The starting design is a nanobody that sits against a helix and the following stretch of chain on its target, the acyl carrier protein from Thermotoga. Every structure and every effect on binding described here comes from prediction, not from a laboratory test.

Target sequence: MGGLHVERKKLMAKFVEIASEKMGKDLETVDEENTFEELGFDSIDVIDLVMFFEDEFALRIEDEEISKIRKVKDLIDIVIKKLEEIDDEVSEG

Starting nanobody: EVQLVESGGGLVQAGGSLRLFCAASGFTETDYTDSWLRQAPGKRREWVALIYAYGSTFYADSVKDRFTISRDNAKNTVSLQMNSLKPEDTAIYFCARMVFTESGGTVIVILYWGQGTQVTVSS

A model of the two together, with the target as the first chain:
Amino acid sequence: MGGLHVERKKLMAKFVEIASEKMGKDLETVDEENTFEELGFDSIDVIDLVMFFEDEFALRIEDEEISKIRKVKDLIDIVIKKLEEIDDEVSEG
Amino acid sequence: EVQLVESGGGLVQAGGSLRLFCAASGFTETDYTDSWLRQAPGKRREWVALIYAYGSTFYADSVKDRFTISRDNAKNTVSLQMNSLKPEDTAIYFCARMVFTESGGTVIVILYWGQGTQVTVSS
């Protein structure tokens, strides 16, 4: 569990970085339980954010998964799941 | 009262070097991600470098291999060594600290900012 908390902290830091650097959002406090709406993100912002995460981590997030994203934690959970899938593919090869 | 104070900015010729310092005080947490950001005239603020609590680092592509972020936990300082400076590195540089806390099994990030220090690179 300690390793998972470290990974979540890194992804949260990355979220703040992307939001500030690529999207012009000035975030002060972010709780994983915050909705993107609470943080000033509209639906277009969320799509752009997902695209930035896909590019940063070389991931593909399906439209069905994107439609379920309401909170910051939803995005973090999806990214962690996708990274685990990539690790499994490499390890099994 | 928490505080981040930047120093070390100034005027330097292209190709030169500068070292920025950020003094942190008043923080009671121990789990930090520290960073340097910059804002050039007419541009949005951008992340330059991060150093995570566990020591790993991240750099923007534009500064990779030229800039080095480091942290001295004993002195509560974060520094940015900037080498091979270019006119496009001209900006106000900000120190930022992300503090992590937990509530109900979730992570909360609180972001603190310094007031910035000017770096000007002449051609």

Numbering runs sequentially along each chain, with no antibody scheme. In the binder's CDR3 loop, Val107, Val109 and Leu111 form backbone hydrogen bonds with target Glu32, Val30 and Glu28, like neighbouring strands in a sheet. Both valines lean on target Met12, while binder Trp47, Met98 and Phe100 line the helix. Binder Asp31, in CDR1, forms a salt bridge with target Lys9. Replacements are always in the binder, and each round builds on the best design so far.

Would a variant with histidine in place of both Phe58 and Val107 bind better or worse than the start?

Result: Neither; it is predicted to bind about the same. Position 58 lets go of target Glu17, and His107 leaves target Met12 but keeps the backbone bonds to Glu32. Binder Glu102 also loses its hydrogen bond to target His5. These contacts seem dispensable here, but with nothing gained, the starting design stays.

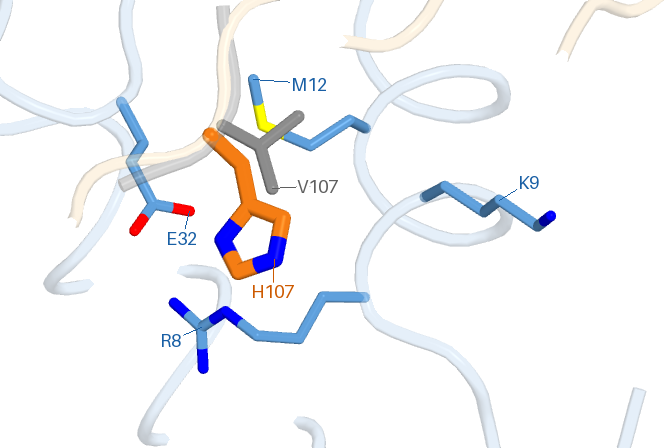
Histidine in place of Val107 near target Arg8, Lys9, Met12 and Glu32, with the old side chain gray, the new one orange and target residues blue. Each close-up shows one of several predicted models, with close polar atoms joined by dashes; only those that persist from model to model count as bonds in the text.

With threonine in place of Val109 and isoleucine in place of Leu111, would binding suffer?

Result: Yes, predicted binding suffers, and the nanobody has no reliable placement. Both original residues belong to the backbone pairing. Threonine would put a hydroxyl beside the greasy target Met12, and isoleucine branches closer to the backbone than leucine, so either could be responsible.

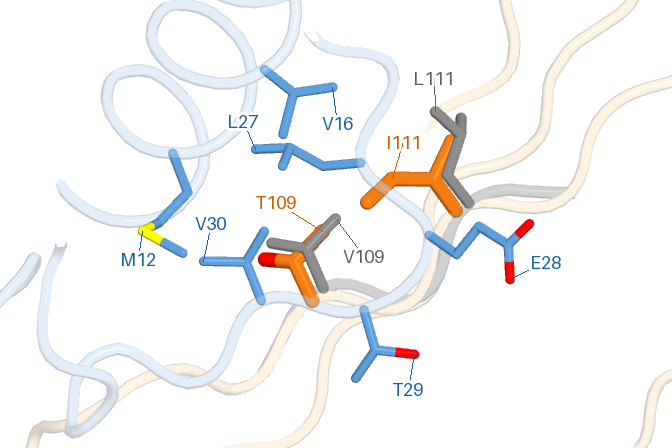
Threonine in place of Val109 and isoleucine in place of Leu111, with target Met12, Glu28 and Val30.

Is alanine in place of Ser56, with tyrosine in place of Phe100, an upgrade?

Result: No, a predicted downgrade, with the pose left uncertain. Ser56 in CDR2 has no lasting contact to lose, whereas Phe100 rests on target Lys9 and Ala13. Tyrosine's extra hydroxyl may fit poorly there, though it is not tested alone.

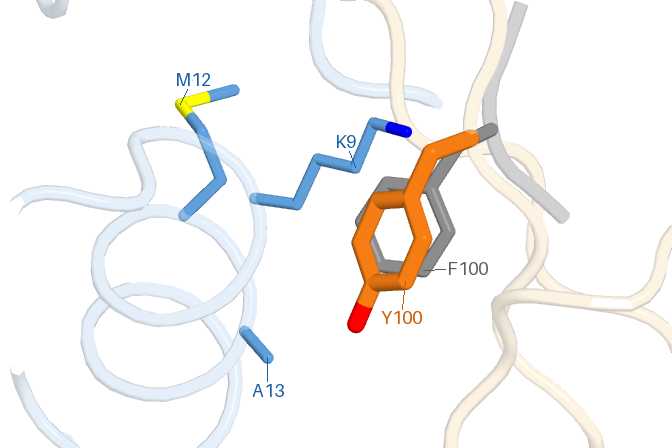
Tyrosine in place of Phe100, with target Lys9, Met12 and Ala13.

Would tryptophan in place of Phe100 and lysine in place of Leu111 strengthen the grip?

Result: No, the modelled grip weakens, and no trustworthy arrangement emerges. Tryptophan may be too bulky against the target helix. Lysine could in principle attract target Glu28, but it gives up the leucine that lies against that residue.

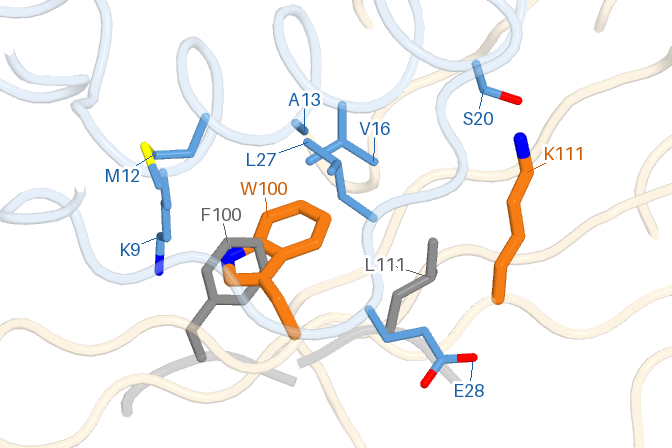
Tryptophan in place of Phe100 and lysine in place of Leu111, with target Lys9, Ala13 and Glu28.

Would a variant with serine in place of Leu50 and leucine in place of Ile108 bind the target better or worse?

Result: Worse than the best design so far, the prediction says, and the new contacts cannot be read reliably. Leu50 originally touches target Glu17, and Ile108 touches target Asp31. Serine offers less surface, while leucine lacks the branching near the backbone that suits a strand. Either might matter.

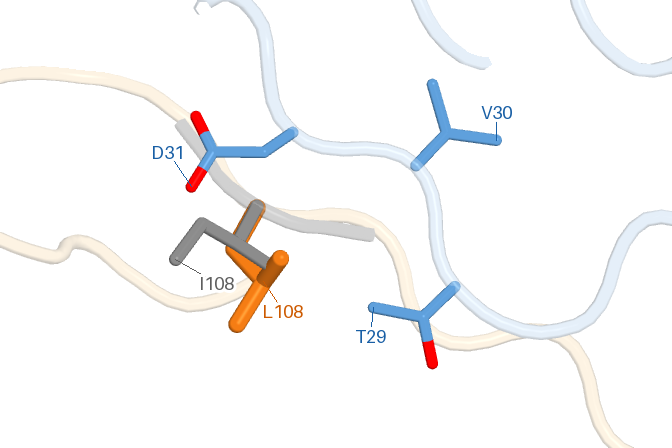
Leucine in place of Ile108, with target Thr29, Val30 and Asp31.

If the binder has isoleucine in place of Asp31 and asparagine in place of Ser56, does binding suffer?

Result: Yes, it is expected to suffer, and the docking becomes doubtful. Isoleucine cannot reproduce aspartate's salt bridge to target Lys9, a plausible cost, although the asparagine may contribute.

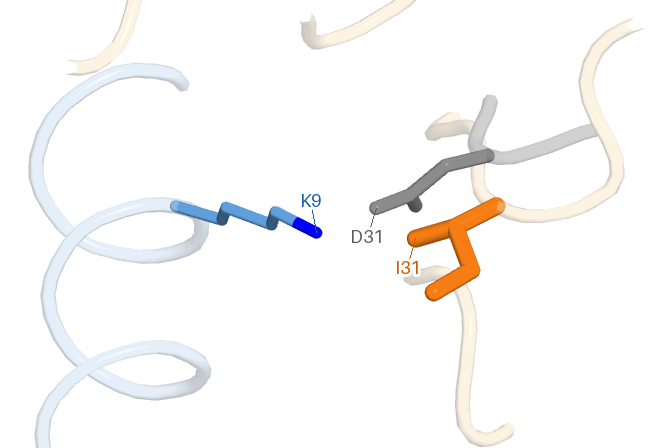
Isoleucine in place of binder Asp31, with target Lys9.

Is serine in place of binder Asp31, together with tryptophan in place of Ile108, an upgrade?

Result: No, a computed downgrade, without a dependable pose. Serine is polar but has no charge to offer target Lys9, and tryptophan puts a large ring in the middle of the paired strand. Their effects cannot be separated.

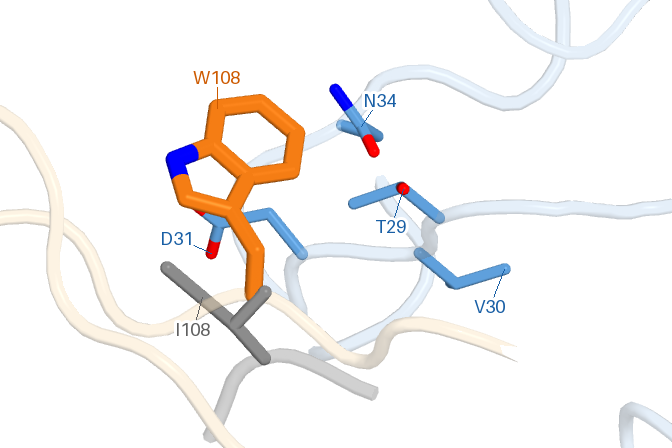
Tryptophan in place of Ile108, laid onto the earlier design's pose, with target Thr29, Val30, Asp31 and Asn34.

Would asparagine in place of Ile108, on its own, tighten the hold?

Result: No, the predicted hold weakens and the placement is unclear. This time the loss belongs to one position. Isoleucine, lying against target Asp31, may keep CDR3 extended, an idea that also fits the leucine and tryptophan variants.

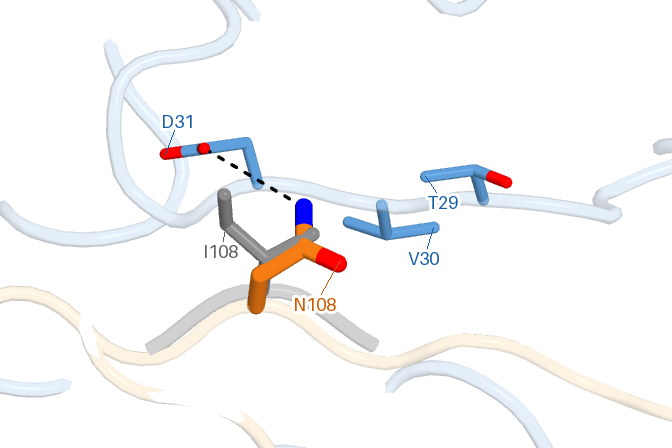
Asparagine in place of Ile108, with target Thr29, Val30 and Asp31.

Would a variant with threonine in place of Glu102 and tryptophan in place of Leu111 bind better or worse?

Result: Worse, as modelled, with no settled position on the target. The shorter threonine may miss glutamate's hydrogen bond to target His5, or tryptophan may crowd the strand near target Glu28.

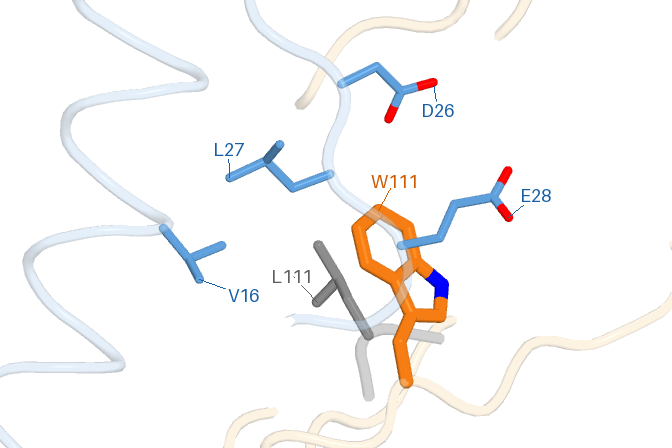
Tryptophan in place of Leu111, with target Val16, Asp26, Leu27 and Glu28.

With glutamate in place of Tyr52, would binding suffer?

Result: No, predicted binding improves greatly, and this becomes the best design so far. The CDR2 tyrosine rests on target Ala13, whereas glutamate just grazes target Lys10. Binder Leu50 and Phe58 also lose touch with target Glu17. A negative charge probably suits the nearby lysine, but so faint a contact does not explain so large a gain.

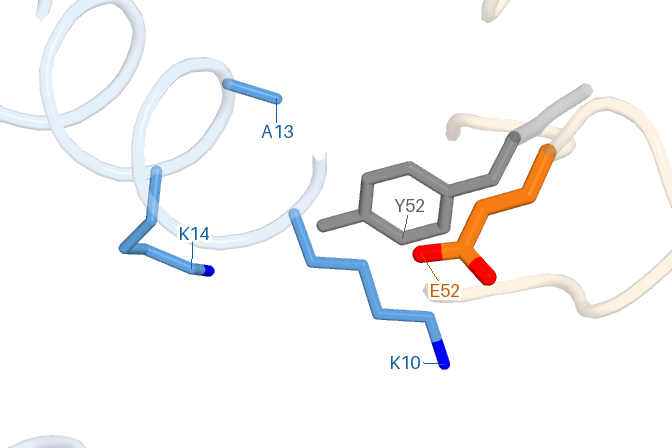
Glutamate in place of Tyr52, with target Lys10, Ala13 and Lys14.

Is glutamate in place of Phe100, with asparagine in place of Val109, an upgrade?

Result: No, a steep predicted downgrade from the Glu52 design, with no credible pose. Two hydrophobic side chains that cover the helix around target Met12 and Ala13 become polar, and burying polar groups there is likely costly.

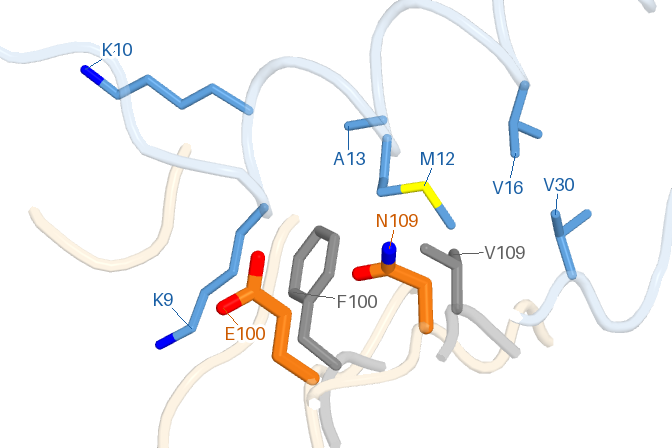
Glutamate in place of Phe100 and asparagine in place of Val109, laid onto the earlier design's pose, with target Lys9, Met12, Ala13 and Val30.

Would arginine in place of Thr106 strengthen the grip?

Result: No, computed binding stays roughly where it is, so threonine remains. Arginine trades a hydrogen bond to target Asp31 for a salt bridge and still touches target Glu32 and Glu33. Surface salt bridges compete with water, which may explain the even trade.

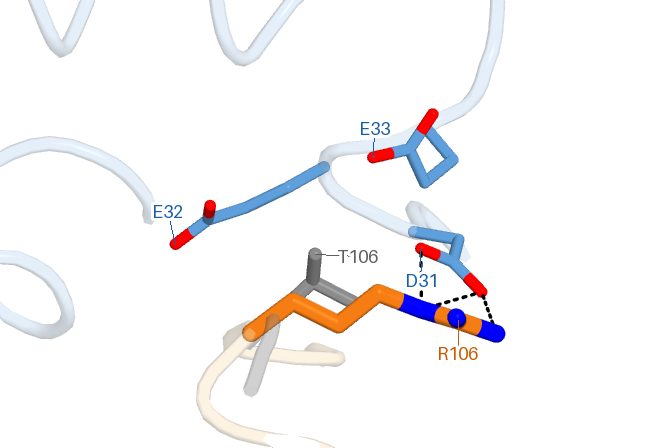
Arginine in place of Thr106, with target Asp31, Glu32 and Glu33.

With glutamate in place of Phe100 and histidine in place of Ile110, would the nanobody bind better or worse than the best design so far?

Result: Far worse in the prediction, and the binding geometry is uncertain. Ile110 only brushes target Glu28 and Thr29. Suspicion falls on losing the phenylalanine ring, since both variants with Glu100 fare very badly, though each carries a second replacement.

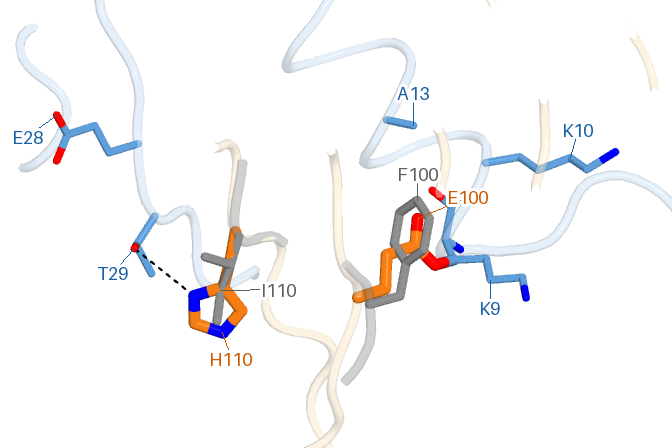
Glutamate in place of Phe100 and histidine in place of Ile110, with target Lys9, Ala13, Glu28 and Thr29.

With isoleucine in place of Val107 and leucine in place of Val109, would binding suffer?

Result: No, it is predicted to improve, and both are carried forward. The backbone bonds and contacts with target Met12 persist, while Ile107 now reaches target His5 and Arg8, and Leu109 reaches target Ala13 and Val16. Binder Phe100 gives up its own contact with Ala13. Together, the slightly larger hydrophobic side chains appear to fill the space along the helix better.

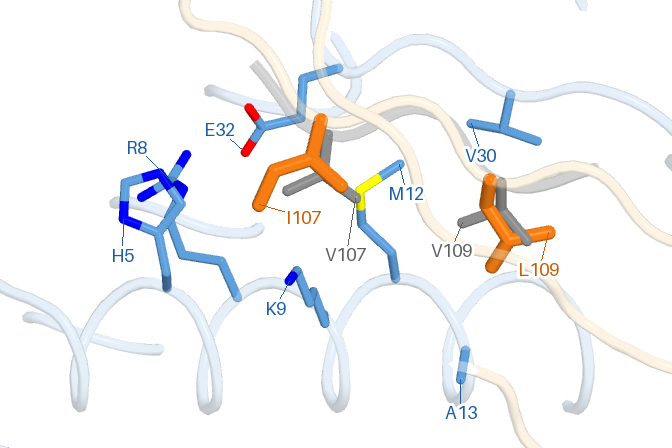
Isoleucine in place of Val107 and leucine in place of Val109, with target His5, Arg8, Met12 and Ala13.

Is arginine in place of both Thr106 and Ile110 an upgrade?

Result: Yes, a predicted upgrade, and both join the best design so far. Arg106 forms a salt bridge with target Asp31, while Arg110, like the isoleucine, only skims target Glu28 and Thr29. Elsewhere, binder Arg44 meets target Gly24, and Leu109 leaves target Ala13. Extra positive charge may suit this acidic stretch. Arg106 alone makes little difference in the earlier design, but its neighbours have since changed, so neither arginine gets sole credit.

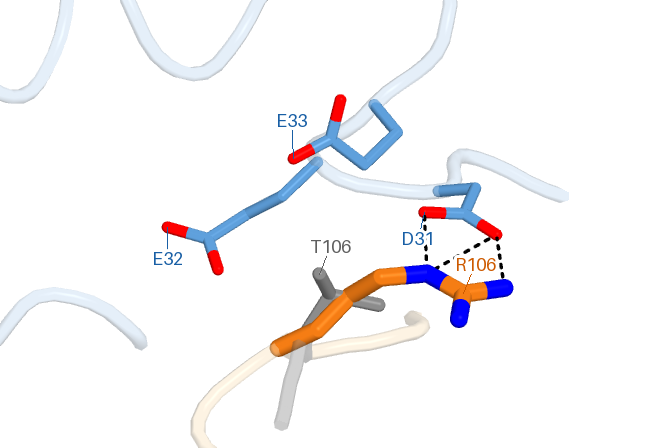
Arginine in place of Thr106, beside target Asp31, Glu32 and Glu33.

Would isoleucine in place of Leu109 strengthen the hold on the target?

Result: No, the modelled hold weakens, so leucine stays. Isoleucine keeps the same contacts with target Met12, Val16 and Val30, but the surroundings shift. Binder Asp31, Arg44 and Glu52 stop nestling against target Lys9, Gly24 and Lys10, respectively, while binder Phe100 and Arg110 pick up target Ala13 and Thr29. Moving the branch point may subtly reseat the nanobody.

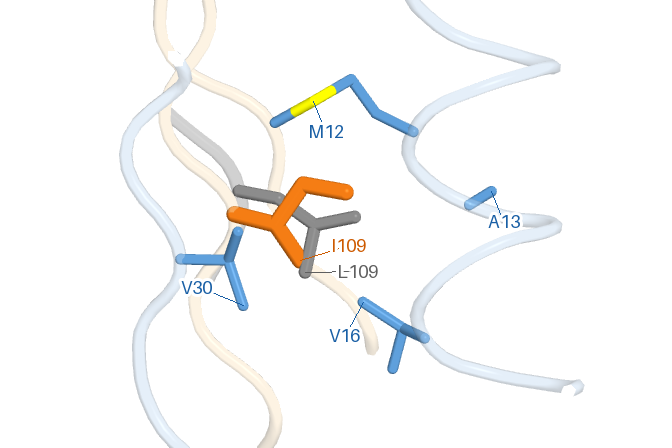
Isoleucine in place of Leu109, with target Met12, Ala13, Val16 and Val30.

Would a variant with glutamine in place of Glu102 and methionine in place of Leu109 bind better or worse?

Result: Worse, by prediction, and neither is kept. In the best design so far, Glu102 forms a salt bridge with target Lys9, whereas neutral glutamine finds no stable partner. Methionine keeps leucine's contacts and also presses on target Val30, but the bridge from binder Arg45 to target Asp26 disappears. The lost charge pairs may outweigh the added packing.

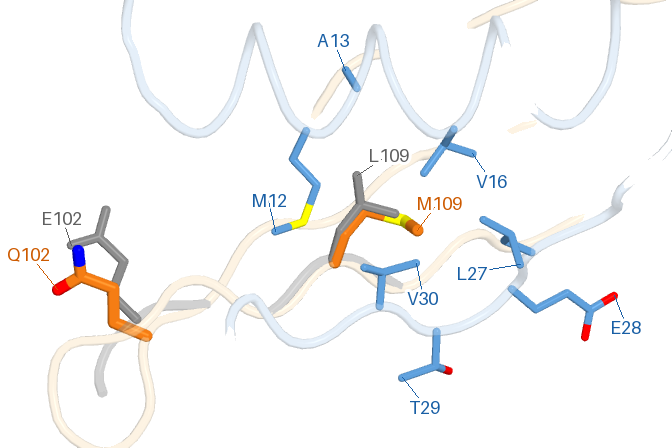
Glutamine in place of Glu102 and methionine in place of Leu109, with target Met12, Val16 and Val30.

The best design overall carries Glu52, Arg106, Ile107, Leu109 and Arg110. It is predicted to bind far better than the start, with a confidently modelled interface.

Final nanobody: EVQLVESGGGLVQAGGSLRLFCAASGFTETDYTDSWLRQAPGKRREWVALIEAYGSTFYADSVKDRFTISRDNAKNTVSLQMNSLKPEDTAIYFCARMVFTESGGRIILRLYWGQGTQVTVSS

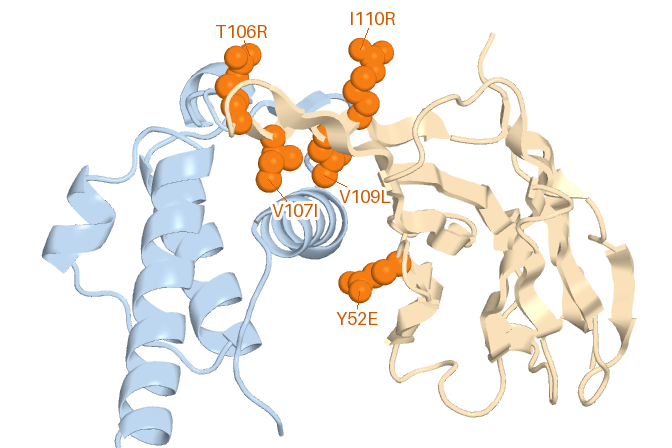
The whole final complex, with the target pale blue, the binder pale orange and side chains that differ from the start as orange spheres.

The predictions favor a binder whose CDR3 pairs its backbone with target Glu28, Val30 and Glu32 while covering the helix around Met12 with hydrophobic side chains. The preferred set is isoleucine at 107 and 108, leucine at 109 and 111, and phenylalanine at 100. Shape matters as well as greasiness, since even isoleucine falls short of leucine at 109.

Around that core, they favor complementary charges. In the final model, binder Asp31 and Glu102 pair with target Lys9, and Glu52, the clearest single gain, pairs with target Lys10. On the acidic side, binder Arg45 and Arg106 meet target Asp26 and Asp31, with Arg110 also part of the favored combination.

They disfavor asparagine at 108. On the less certain evidence of paired replacements, they also argue against polar side chains at 100 or 109, tryptophan at 100, 108 or 111, and removing the acidic residues that face target Lys9.